The target is nicotinamide N-methyltransferase.

Target sequence: MESGFTSKDEYLRHFNPRDYLEKYYNFGSKPSAENQILKHLLKNLFKIFCLGGVKGDLLIDIGSGPTIYQLLSACESFKEIIATDYTDQNLQELEKWLRKEPGAFDWSPVVTYVCDLEGNRVKGPEKEEKLRRAVRQEPGQPAQARGLPGGRGRAEEQ

Starting binder sequence: VETLELDFPPRSKGKKYKLTLEYEPDEEENEFKILKIRFSDDDEEEAYEFSKVVKANKGGKISLLLFKDEDGNFHLTPPDGGFVLLSQ

Every structure and every effect on binding described here is a computed prediction, not a measurement.

How does the G82I variant bind the target compared with the starting sequence? It is predicted to bind more weakly. Neither glycine nor isoleucine makes steady contact from this binder loop, so the interface offers little explanation. Perhaps the loop needs glycine's flexibility. The starting sequence remains the parent.

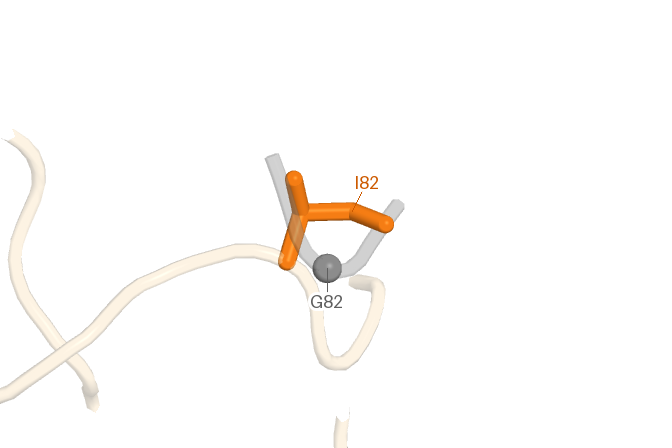
G82I, with the old side chain gray and the new one orange; target residues, blue in the close-ups, are too distant to appear here. Here and below, any dashes link polar atoms that lie close in one sampled model; some don't hold up in repeat predictions, and the text doesn't count them.

Hypothetically, would F8V, F39D, K61R and L64N together make the binder worse or better? Far worse, by prediction, with no reliable placement on the target. In the parent sequence, Phe8 and Phe39 both cover the target's strand residue Ile60, Leu64 pairs its backbone with the target's Ile62, and Lys61 only grazes the surface. Stripping hydrophobic bulk from the binder's strands is a plausible cause, though no single change can be blamed.

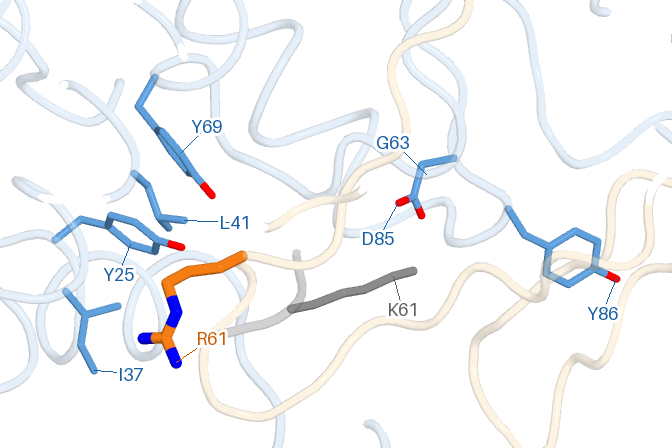
K61R, with target residues including Tyr25, Gly63, Tyr69 and Asp85.

Would dropping the design with R11E and L65K mean missing a better binder? No, predicted binding falls sharply and the arrangement of the complex becomes uncertain. The binder's loop residue Arg11 forms a salt bridge with the target's Glu138, which glutamate would repel. Its strand residue Leu65 rests against the target's Phe49, Leu59 and Asp61, a largely hydrophobic site where lysine could be costly to bury. Either change might be responsible.

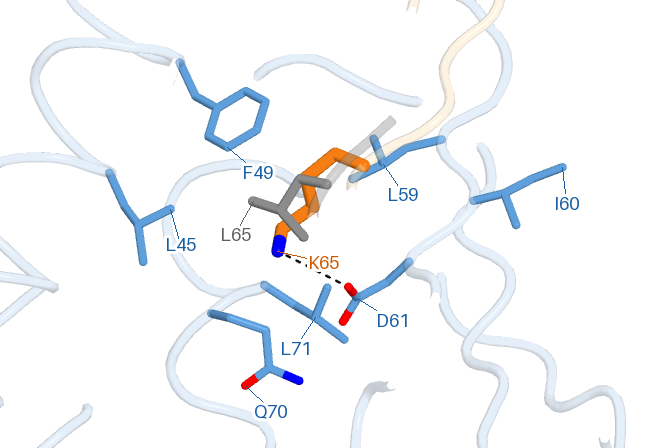
L65K, with target residues including Phe49, Leu59 and Asp61.

How does binding shift, if at all, with D26M and L76K? It is predicted to shift far downward, and no dependable complex emerges. Neither of these binder strand positions has a steady target contact in the parent sequence. The changes may disturb the binder's own fold, but the contacts cannot tell us.

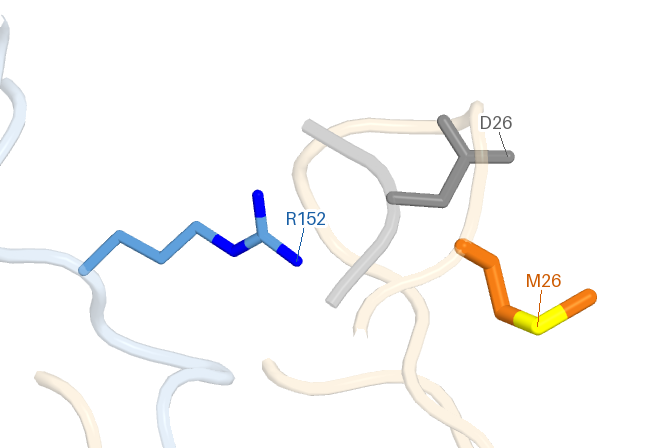
D26M, with the variant laid onto the earlier pose and the target's Arg152 drawn.

Would the variant with L4F, E5D, S63A and E70Y bind less well than the parent sequence? No, it is expected to bind about as well. The binder's Phe4 reaches the target's Ile62 and Tyr86, and Tyr70 adds hydrogen bonds to the target's Lys55, Gly56 and Asp57. However, Ala63 cannot make serine's hydrogen bond to the target's Asp61, and the shifted binder loses touch with Leu45 and Leu59 on the target. Binder position 5 stays peripheral. Gains and losses may cancel, and the parent stands.

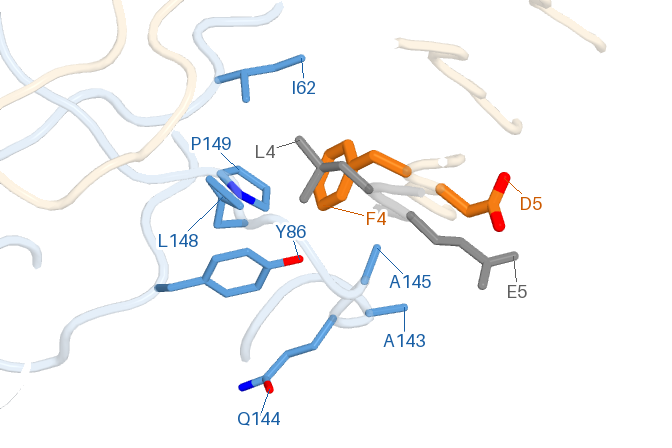
L4F and E5D, with target residues including Ile62, Tyr86 and Ala145.

Is the G60R variant expected to keep, gain or lose binding? It is likely to gain. Glycine in this binder loop makes no steady contact, whereas arginine lies against the target's Tyr24 and Ile37, hydrogen-bonds to Tyr25 and the Glu34 backbone, and forms a salt bridge with Glu34. The binder also shifts, bringing its Pro79 against the target's Tyr69. Arginine seems to suit this site because its long stem meets nonpolar surface while its charged tip finds polar partners. This design becomes the parent sequence.

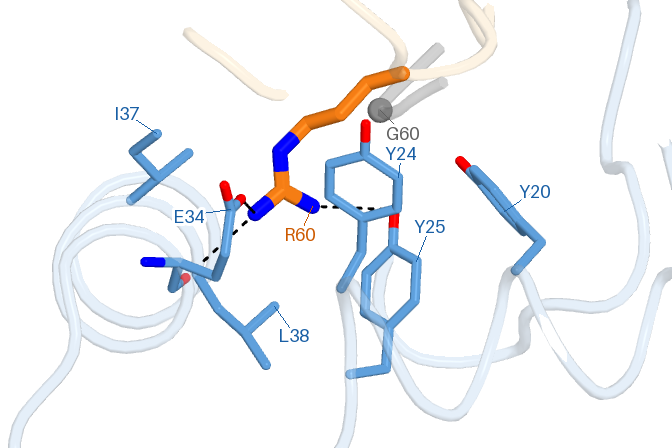
G60R, with target residues including Tyr24, Tyr25, Glu34 and Ile37.

How does the D7E variant bind compared with the new parent sequence? Its predicted binding is about the same. Neither acid holds a steady target contact from the binder's first strand. The binder's Arg11 moves away from the target's like-charged Arg136, to no evident benefit, and the change is not kept.

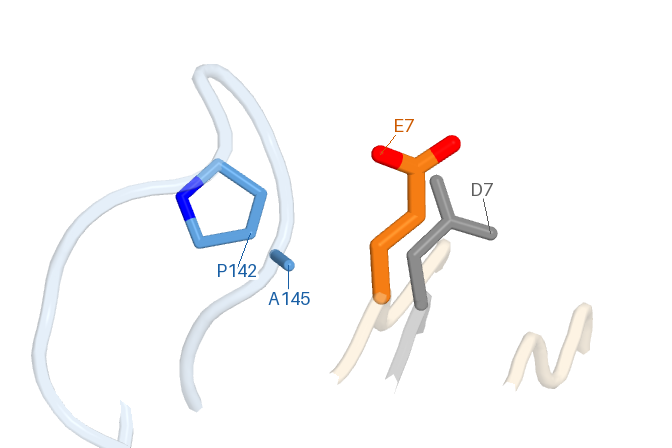
D7E, with the target's Pro142 and Ala145.

Would I62N and L66Y make the binder worse or better? Neither, according to the prediction. Both lie in the binder's sixth strand, which pairs with a target strand. Asn62, like isoleucine, only skims the target. Tyr66 preserves the backbone hydrogen bond to the target's Ile60 and adds side-chain contact there. Backbone pairing can accommodate different side chains, which may explain the tolerance. The parent is unchanged.

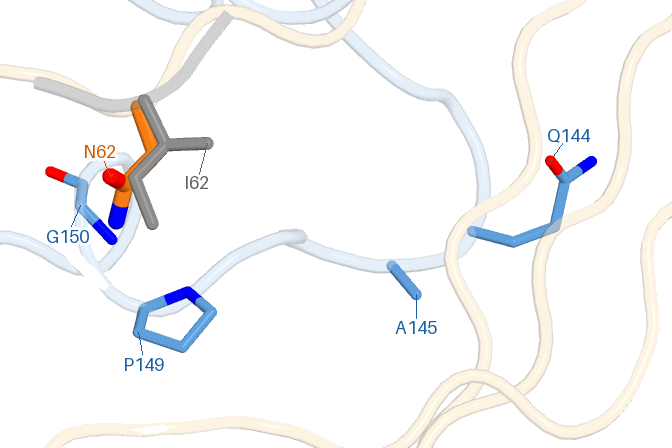
I62N, with the target's Gln144, Ala145, Pro149 and Gly150.

Would setting aside the design with F50L, K61P, L64Y and E70D mean missing a better binder? No, computed binding declines. In the parent sequence, Lys61 forms a salt bridge with the target's Asp85 and a backbone hydrogen bond to Tyr20. Proline, lacking both charge and a backbone NH, loses them, and the neighboring Arg60 loses part of its grip. The binder's Tyr64 keeps its backbone pairing but gives up side-chain contact with the target's Ile62. Its Asp70 adds a backbone bond to the target's Lys55, and position 50 stays out of contact. K61P is a reasonable suspect, though it is not tested alone.

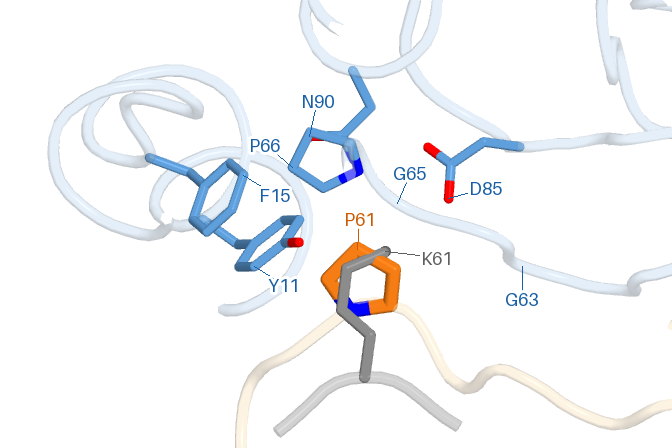
K61P, with target residues including Phe15, Gly65 and Asp85.

Does binding shift with A56S? No appreciable shift is predicted. Neither side chain steadily touches the target from this binder strand. The pose adjusts, with the binder's Phe39 trading the target's Ile60 for Leu58, but nothing is gained overall and the parent stays.

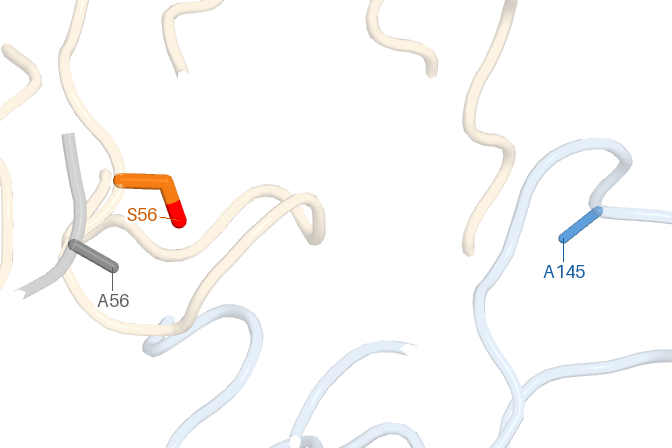
A56S, with the target's Ala145.

Would the variant with F8M and I62Y bind less well than the parent sequence? Yes, less well in the prediction. The binder's Phe8 spans the target's Ile60, Ile82, Thr84 and Glu138, while methionine retains only Ile60 and Thr84. The binder's Tyr62 newly reaches the target's Leu41 as the pose moves. A broad ring may cover the target's strands better than a flexible chain, although the tyrosine could also be at fault.

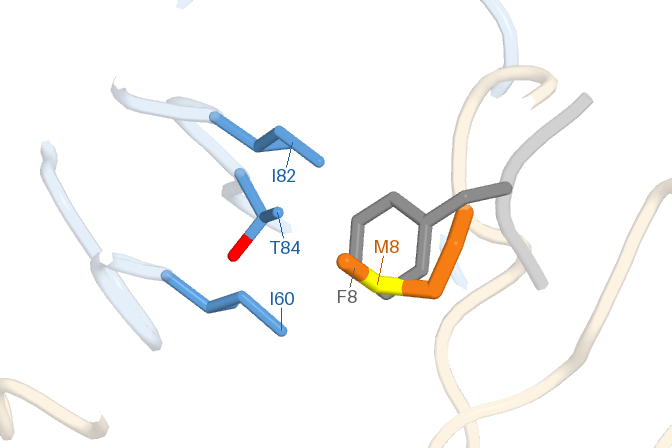
F8M, with the old binder laid onto the new pose and the target's Ile60, Ile82 and Thr84 drawn.

Is the design with Y23I and F67V expected to keep, gain or lose binding? It is likely to lose binding. Binder position 23 has no steady contact before or after. The binder's Phe67 fits among the target's Phe49, Val54, Leu59 and Phe78, and the shorter valine no longer reaches Val54. Underfilling this hydrophobic pocket probably contributes, though an effect of Y23I cannot be excluded.

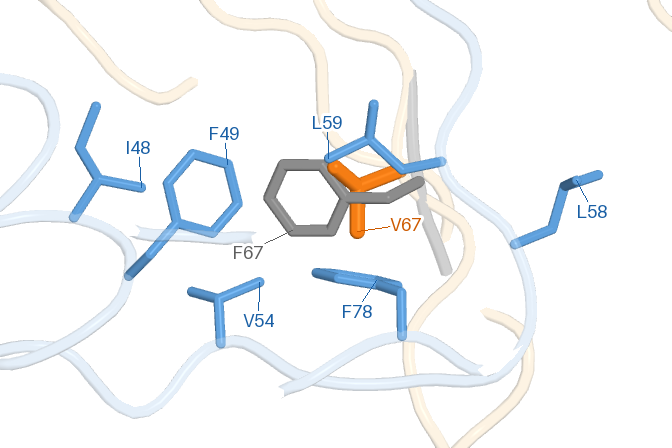
F67V, with target residues including Phe49, Val54, Leu59 and Phe78.

How does the variant with I62P, S63N, L64F and E70D compare with the parent sequence? It is predicted to bind more tightly. In the binder's sixth strand, Pro62 makes only glancing contact, Asn63 keeps the hydrogen bond to the target's Asp61 and leans on Gly63, and Phe64 retains both backbone and side-chain contact with the target's Ile62. The binder's Asp70 adds a backbone bond to the target's Lys55, despite approaching the like-charged Asp57, and its Arg60 gains a hydrogen bond to the target's Tyr24 backbone. The strand may be better seated, but the credit belongs to the group. All four changes enter the parent sequence.

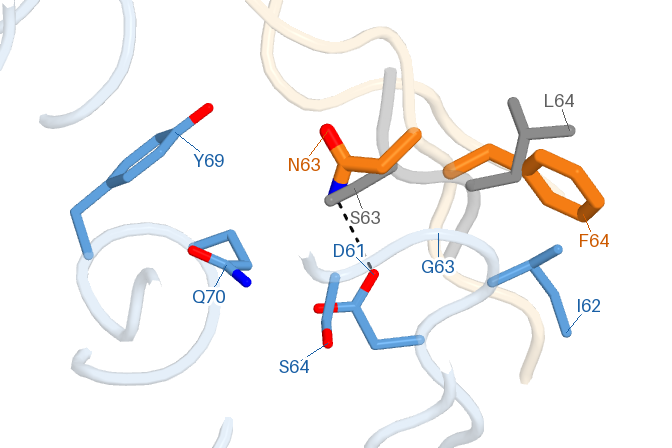
S63N and L64F, with target residues including Asp61, Ile62 and Gly63.

Would E27D and P62G make this binder worse or better? Much worse, the prediction says. The binder's loop position 27 makes no steady contact either way, and Gly62 brushes the target's Gly63 just as proline does. Elsewhere, the binder's Thr77 loses the target's Ile48. These differences hardly account for so large a drop; glycine may loosen the start of the pairing strand.

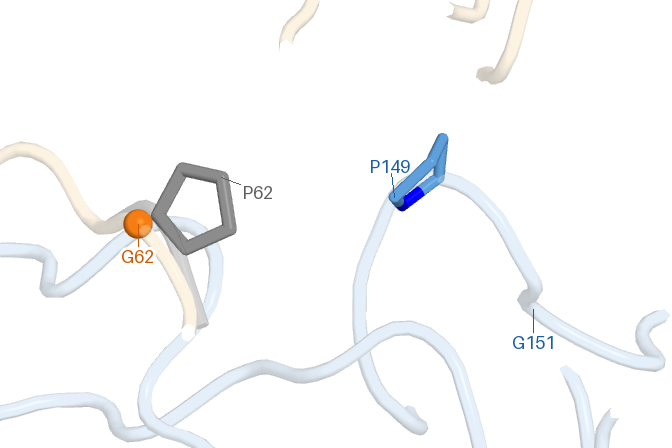
P62G, with the target's Pro149 and Gly151.

Would dropping the design with D7E and P9T mean missing a better binder? Yes, it is predicted to bind better. The binder's Glu7 only grazes the target's Gln141 and Pro142, and Thr9 touches Glu138 more lightly than proline does. The new contacts come just downstream, where the binder's Pro10 meets the target's Leu58 and the backbones of Arg11 and Ser12 hydrogen-bond to the target's Glu80. Since D7E alone made little difference in an earlier parent, replacing proline may be what lets this loop settle. Both changes are kept.

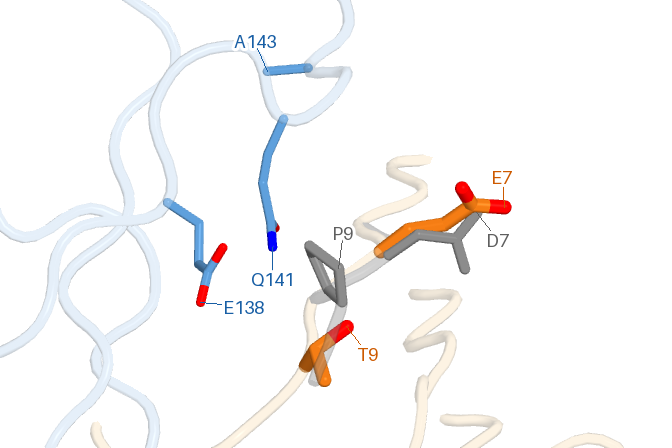
D7E and P9T, with the target's Glu138, Gln141 and Ala143.

How does binding shift, if at all, with Y23T and K61N? It is predicted to shift downward. The binder's Asn61 keeps the backbone bond to the target's Tyr20 but loses the salt bridge with Asp85 and the hydrogen bond to Gly63. Its Thr23 gives up only a faint touch on the target's Arg146. As with K61P, the decline accompanies loss of the salt bridge, which suggests that lysine's charge and reach matter, although neither design isolates them.

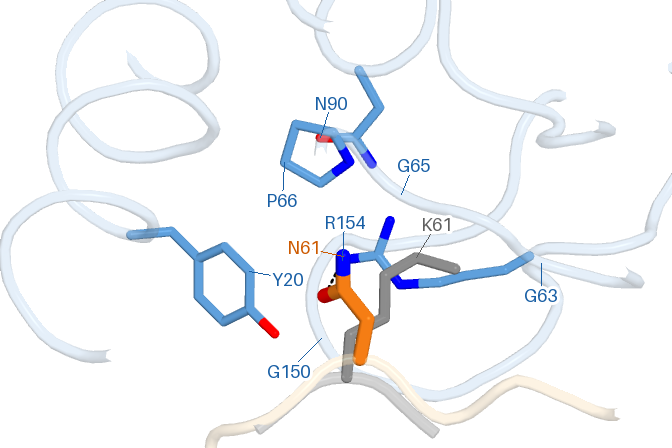
K61N, with target residues including Tyr20, Gly63 and Gly65.

The best design carries D7E, P9T, G60R, I62P, S63N, L64F and E70D. It is predicted to bind far better than the starting sequence, with a confidently modelled interface.

Final binder sequence: VETLELEFTPRSKGKKYKLTLEYEPDEEENEFKILKIRFSDDDEEEAYEFSKVVKANKGRKPNFLLFKDDDGNFHLTPPDGGFVLLSQ

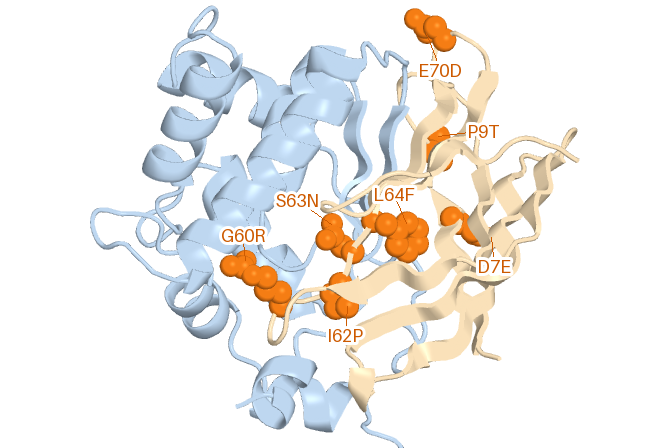
The final complex, with the target pale blue, the binder pale orange and the side chains that differ from the start as orange spheres.

For this target, the predictions favor a binder strand whose positions 64 and 66 pair through the backbone with the target's Ile62 and Ile60. Binder position 63 suits a small hydrogen-bonding side chain facing the target's Asp61. Leu65 and Phe67 supply hydrophobic bulk against the target's Phe49 and Leu59, while Phe8 and Phe39 cover the target's Ile60. In the loop before the pairing strand, long basic side chains are favored: Arg60 for the target's Glu34 and nearby tyrosines, the best-supported single gain, and Lys61 for Asp85. A binder loop offering its backbone at positions 11 and 12 to the target's Glu80 also appears useful.

With less certainty, since most changes come in groups, the predictions argue against shrinking the binder's aromatic anchors, putting charge at positions 39, 65 or 76, removing the charge at 61, or placing glycine at 62. They also favor keeping Gly82, a reminder that a residue can matter without touching the target.